Designing a nanobody against a Paenibacillus HicA family toxin

The surface this nanobody covers has two kinds of chemistry: a polar area built around a glutamate and a lysine, and a neighbouring hydrophobic patch of methionine, leucine and isoleucine side chains. It belongs to a HicA family toxin from a type II toxin-antitoxin system of Paenibacillus.

Target sequence: MAACDPWKYTNVTGEVFRTLRSLAQKEGFHIPNAPSGEFSIRKGGMSLNFHYSWNQNNGGLTITCLKKPSLIGCPMVKGIADQILRQSGGRPA

Starting nanobody: QVQLVESGGGLVQAEGSLRLSCLVSGDIGILDIMGWYRQAPGKQREFVARIFFGDATEYADSVRGRFTISKDNSKKTLYLQMGSLQPEDTAVYYCRLESIRPYWGQGTQVTVSS

Structure prediction before any mutation:
Amino acid sequence: MAACDPWKYTNVTGEVFRTLRSLAQKEGFHIPNAPSGEFSIRKGGMSLNFHYSWNQNNGGLTITCLKKPSLIGCPMVKGIADQILRQSGGRPA
Amino acid sequence: QVQLVESGGGLVQAEGSLRLSCLVSGDIGILDIMGWYRQAPGKQREFVARIFFGDATEYADSVRGRFTISKDNSKKTLYLQMGSLQPEDTAVYYCRLESIRPYWGQGTQVTVSS
Repeated sequence: MAACDPWKYTNVTGEVFRTLRSLAQKEGFHIPNAPSGEFSIRKGGMSLNFHYSWNQNNGGLTITCLKKPSLIGCPMVKGIADQILRQSGGRPA
Repeated sequence: QVQLVESGGGLVQAEGSLRLSCLVSGDIGILDIMGWYRQAPGKQREFVARIFFGDATEYADSVRGRFTISKDNSKKTLYLQMGSLQPEDTAVYYCRLESIRPYWGQGTQVTVSS
């Protein structure tokens, strides 16, 4: 049961995905080096959990927020995800 | 390295107001959380207010409705607007930046006289 509707991104090439993982590490969390998986962000006593699915062939990436604190709304989390994706070279769909 | 410098503390009468500032030197990450904590003499440091990535805010029950946290990203400055101050608000107020690791300021004294 997801906390938010899935978000879709395009232009997620191998280079973009590697950059995304590097930005995640800089921000203190780990995205697996795999086409799909889960990752968590833990800060300030909060925990957010995500699933991602990346189609390397067409550059499509889907991110689903599985769990978030009630204080943080879905549009707010999406805005941050969009920012990180754009910084890596991806594009919100 | 990140350094935090608080300012704006002082002596104020009950029911008065103060605005605290915290200047951040260094880089602030996208997911960093900024906040204010306070410590009265002989007591444990306690949470006052924080502002999350995405600008959501949280307040301790004891200050909700009286204090307002805000930030100005262009100035790398965190603020705490304190209103309706009471003697029990007397404490050293600390700025905190929660990045990969936490960073703390040196604190600024707020004294509320009756």

All structures and binding effects here are model predictions, and experiments might show otherwise. Residues are numbered sequentially along each chain, not by an antibody scheme.

In the starting design, the first binding loop (CDR1) meets the polar area. The backbones of binder I30 and L31 hydrogen-bond to target E27, while binder D32 forms a salt bridge with target K43 despite lying near the like charge of E27. In CDR2, F52, F53 and A56 cover target M46, L71, I72, M76 and I80. Each variant is made from the best design so far, the current lead, and compared with it.

1. With I30T in CDR1 and F52Y in CDR2, predicted affinity falls sharply. In the starting design, I30 rests against target Q83, and F52 against target M46 and L71. The variant cannot be placed reliably on the target, so its contacts are unknown. Both edits bring a hydroxyl to a nonpolar position, and either could be costly.

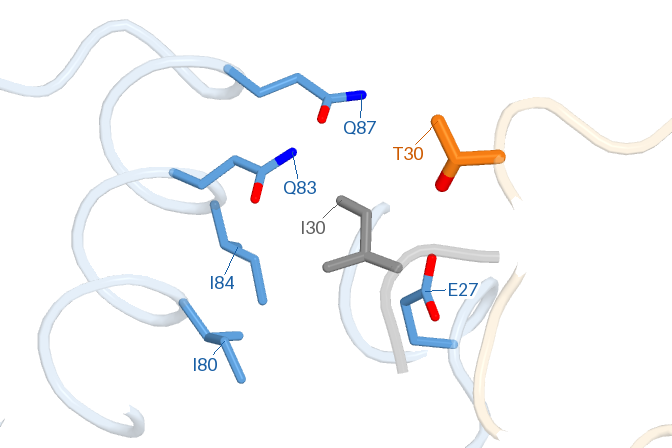
I30T overlaid on the earlier pose near target E27, I80 and Q83, with the old side chain gray, the new one orange and target residues blue. Dashes in these pictures mark polar contacts in a single prediction; the text follows the consensus of the predictions, so the two can differ.

2. The variant with L31T in CDR1 and E98D in CDR3 is expected to be a stronger binder, and it becomes the current lead. L31 lay against target E27, F29, I41 and K43. Threonine gives up that packing and a backbone bond to K43, but its side chain hydrogen-bonds to both E27 and K43, plausibly a better match for two charged neighbours. The shorter D98 still touches target G44 but loses the hydrogen bond to its backbone. Elsewhere, binder I33 gains target M46, and binder F53 loses target I72. This comparison cannot divide the credit between the edits.

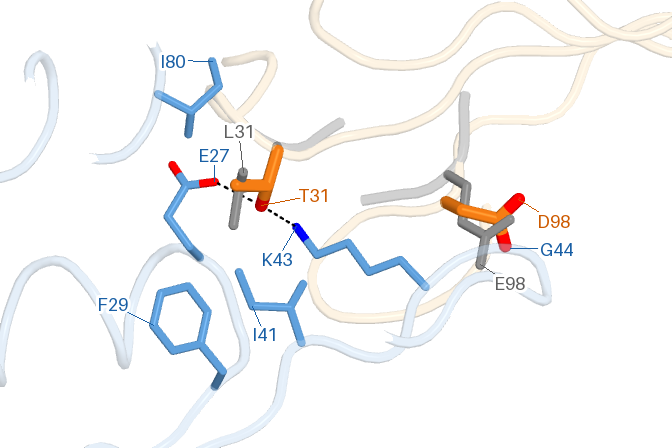
L31T and E98D with target E27, F29, I41, K43 and G44.

3. F53Y in CDR2 and S99I in CDR3 lower predicted affinity greatly. F53 sits against target M46 and I80, whereas S99 only grazes target K43. No dependable complex emerges. Burying a tyrosine hydroxyl among nonpolar groups could be the problem, as could the added bulk at 99.

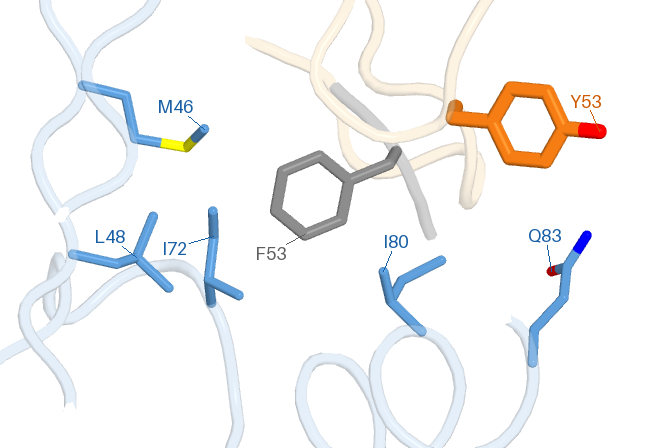
F53Y overlaid on the earlier pose among target M46, L48, I72 and I80.

4. Combining F52Y with F53R is expected to give a far weaker binder. The two phenylalanines cover target M46, L71 and I80, and the model finds no convincing arrangement for their replacements. A hydroxyl and a positive charge probably suit this greasy patch poorly, since polar groups need partners to replace the water they shed.

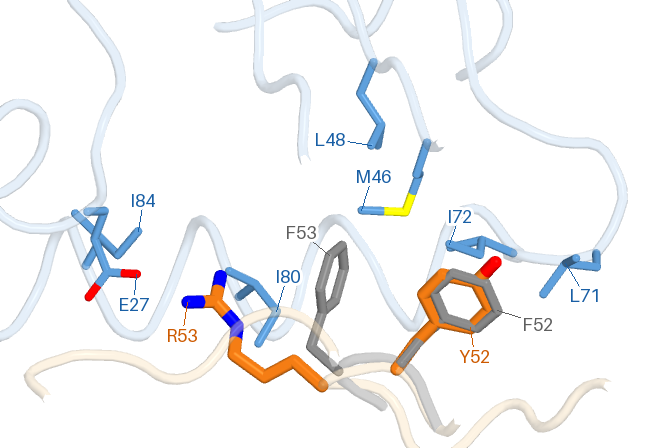
F52Y and F53R superimposed on the earlier pose, with target M46, L71, I72 and I80.

5. T31L comes with D55G in CDR2, and predicted affinity falls. Leucine recovers its packing against target E27, F29, I41 and K43 but loses threonine's side-chain hydrogen bonds. Binder position 55 has no lasting target contact before or after. This suggests that hydrogen bonding is worth more than nonpolar packing at 31, although glycine at 55 might also loosen its loop.

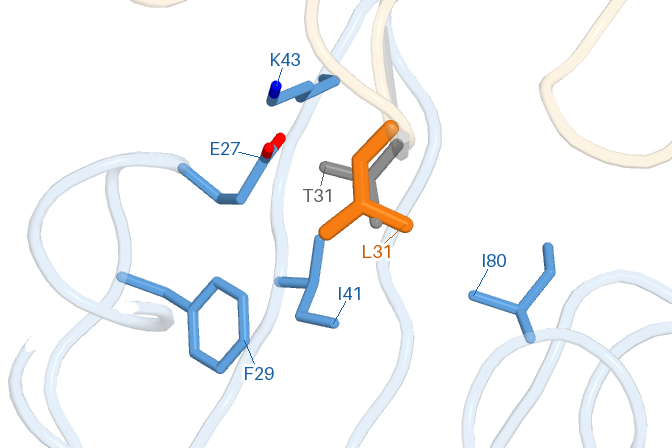
T31L beside target E27, F29, I41 and K43.

6. G29N in CDR1 and D98S bring a large drop in predicted affinity. In the current lead, G29 brushes target E27 and D98 lies against target G44. The variant's placement is too uncertain to show which edit does the damage.

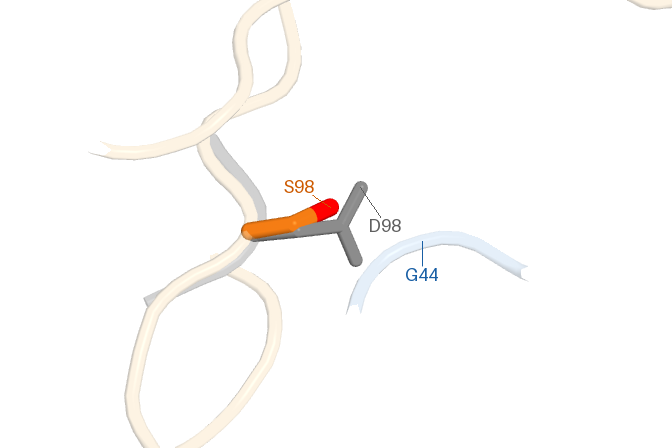
D98S overlaid on the earlier pose next to target G44.

7. With G54I in CDR2 and S99N, the nanobody is expected to be a much weaker binder. G54 and S99 make only glancing contact with target M76 and K43, respectively, and no trustworthy contacts are available for the variant. Glycine permits backbone angles that isoleucine resists, so a distorted CDR2 is one possible cause.

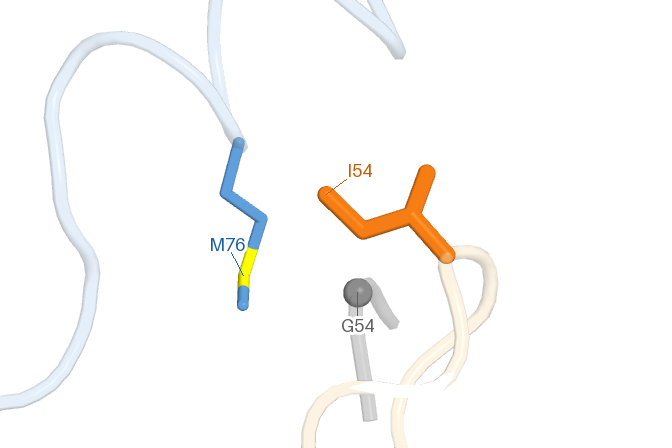
G54I beside target M76.

8. R50K in CDR2 and I100V in CDR3 send predicted affinity steeply down. R50 just reaches target G44, and I100 rests on target G28. The variant has no well-defined binding position, leaving the cause unclear. Both edits keep their chemical class while shortening the side chain, a reminder that conservative edits are not automatically harmless.

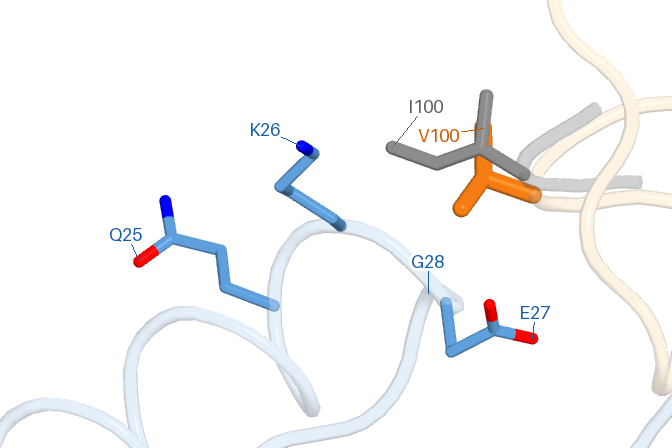
I100V set on the earlier pose, with target Q25, K26, E27 and G28.

9. Pairing T31L with G54K is expected to make a weaker binder. K54 reaches target M76, G79 and I80, and binder F53 gains target I72 and M76. However, the side-chain hydrogen bonds from 31 to target E27 and K43 disappear again, and binder I33 loses target M46. The extra packing apparently fails to compensate, though the lysine may carry its own cost.

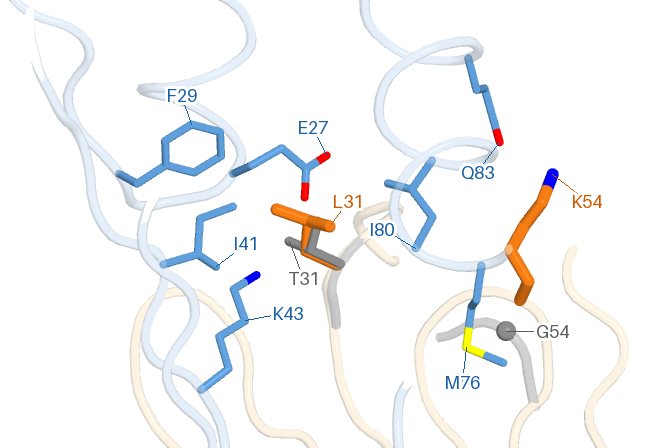
T31L and G54K with target E27, K43, M76 and I80.

10. After F53R and D98N, predicted affinity is far lower. The replaced residues touch target M46 and I80 (from 53) and G44 (from 98), and the new complex is too uncertain to read. Arginine again puts charge at a position facing hydrophobic surface, but neutralizing D98 may also matter.

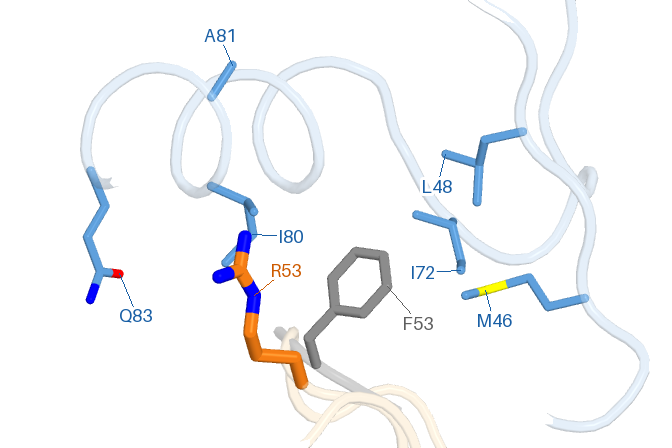
F53R overlaid on the earlier pose among target M46, L48, I72 and I80.

11. I33D in CDR1 together with F53I is expected to yield a much weaker binder. I33 lies against target K43 and M46, and F53 shares M46. No reliable fit is found. Although aspartate might seem a natural partner for the lysine, it removes nonpolar surface beside the methionine, while isoleucine at 53 may fill less space than the ring.

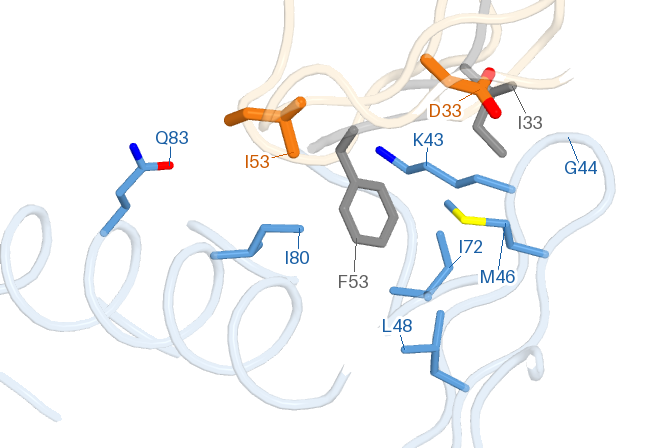
I33D and F53I near target K43, M46, L48 and I80.

12. Two CDR3 edits, S99M and I100P, cut predicted affinity severely. The original residues make modest contact with target K43 and G28, and the variant's contacts cannot be assigned. Proline restricts the backbone and removes an amide hydrogen, so altered loop shape is a reasonable guess.

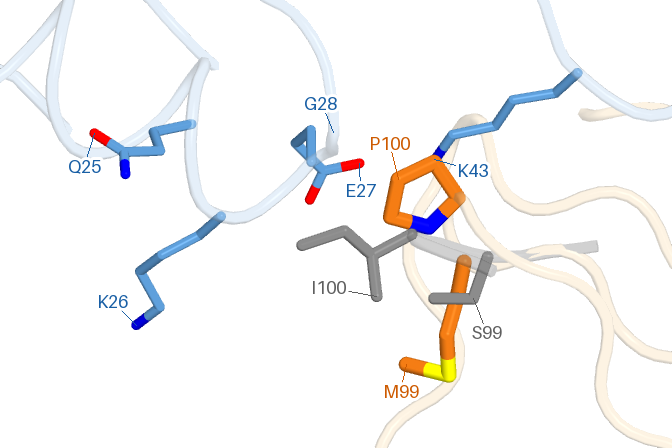
S99M and I100P superimposed on the earlier pose near target K26, G28 and K43.

13. The variant carrying T31N and I33F is expected to be a far weaker binder. Both positions meet target K43 in the current lead, and the model cannot settle on a complex after the edits. Asparagine may misplace the hydrogen-bonding groups, or phenylalanine may crowd target K43 and M46.

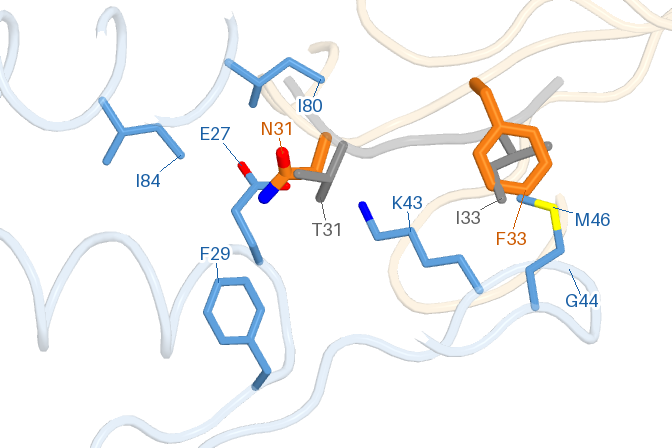
T31N and I33F with target E27, F29, K43 and M46.

14. With G54S and S99A, predicted affinity falls a long way. S54 sits more fully against target M76 than glycine did, and A99 grazes target K43 just as serine did. These contacts do not explain the loss. An effect on loop conformation is possible.

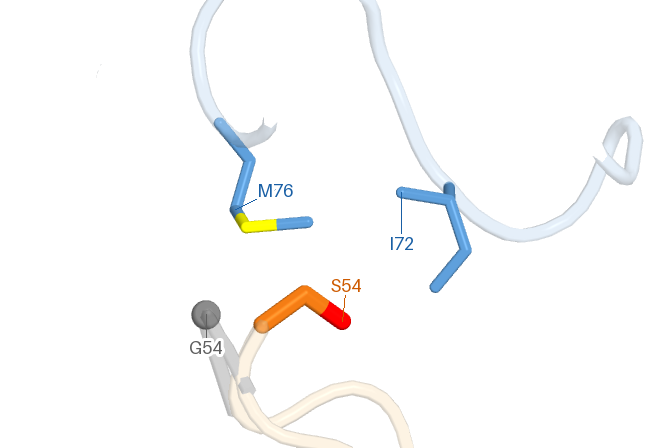
G54S beside target I72 and M76.

15. G29N is paired with A56L in CDR2, and predicted affinity rises. N29 hydrogen-bonds to the backbone of target K26 and lies against target E27, which glycine hardly reached. L56 keeps alanine's contact with target M76 while offering more nonpolar surface. Binder T31 also gains packing with target K43, and binder F53 regains target I72. Either edit may help, and both join T31 and D98 in the current lead. Since N29 is accommodated here, D98S becomes the likelier cause of the loss in variant 6.

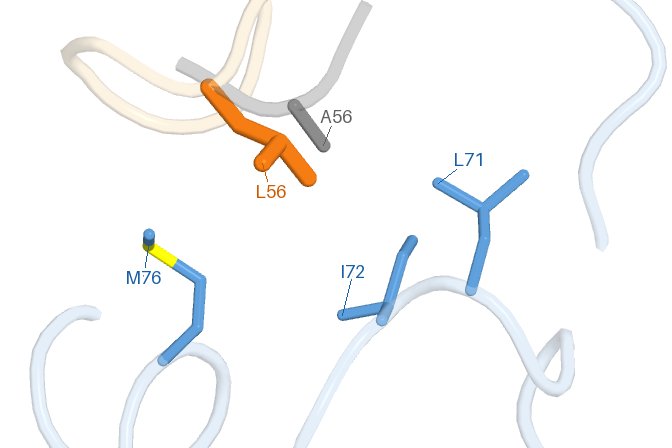
A56L with target L71, I72 and M76.

16. D32Y in CDR1 plus D98N is expected to produce a much weaker binder. Tyrosine cannot keep the salt bridge from D32 to target K43, and asparagine removes the charge beside target G44. The variant's position is uncertain, but losing these acids probably outweighs any relief of repulsion from target E27.

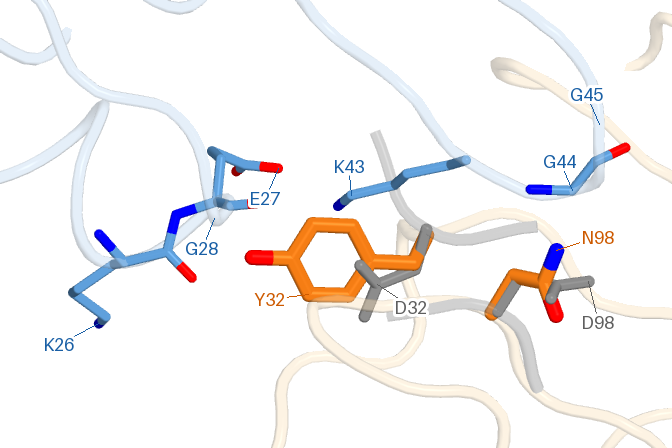
D32Y and D98N overlaid on the earlier pose near target E27, K43 and G44.

17. F52I and I100R raise predicted affinity, and both are kept. I52 retains target M46 but gives up target L71 and I72, while binder L56 picks up L71. R100 settles against target G28, where I100 in the current lead only skimmed target Q25, K26 and G28. Binder N29 adds packing with target K26, and binder F53 loses target M46. The gain may reflect repacking in CDR2, arginine's longer reach, or both.

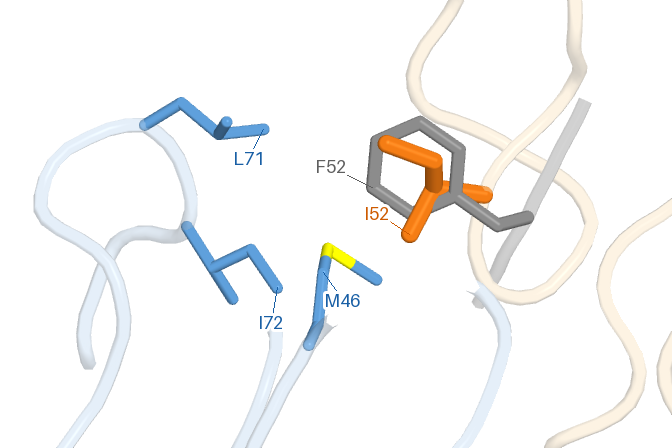
F52I beside target M46, L71 and I72.

Variant 17 is the best design overall and is expected to be a far stronger binder than the start. It carries G29N, L31T, F52I, A56L, E98D and I100R, and its interface is modelled with confidence.

Final nanobody: QVQLVESGGGLVQAEGSLRLSCLVSGDINITDIMGWYRQAPGKQREFVARIIFGDLTEYADSVRGRFTISKDNSKKTLYLQMGSLQPEDTAVYYCRLDSRRPYWGQGTQVTVSS

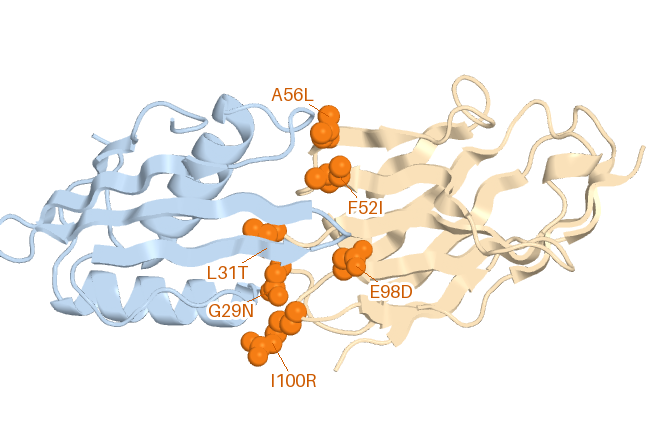
The whole final complex, with the target pale blue, the binder pale orange and side chains that differ from the start as orange spheres.

At the target's polar area, the predictions favor hydrogen bonds and a salt bridge from CDR1. Threonine at 31 links target E27 and K43, aspartate at 32 pairs with K43, and asparagine at 29 reaches the backbone of target K26. Binder I30 and I33 provide nonpolar packing on either side. In CDR3, the favored design places aspartate at 98 against target G44, whose backbone also bonds to binder R50, and arginine at 100 against target G28.

Over the hydrophobic patch, the predictions favor nonpolar CDR2 side chains: isoleucine at 52 on target M46, phenylalanine at 53 among target L48, I72, M76 and I80, and leucine at 56 on target L71 and M76. Position 52 can do without a ring, whereas every variant that replaces F53 fares much worse.

The predictions argue against tyrosine at 52, polar or charged groups at 53, a return to leucine at 31, and removal of the acids at 32 and 98. Variants that alter binder I33, G54 or S99 also lose ground every time. Because all the edits come in pairs, these preferences are firmer for the combinations than for any single residue.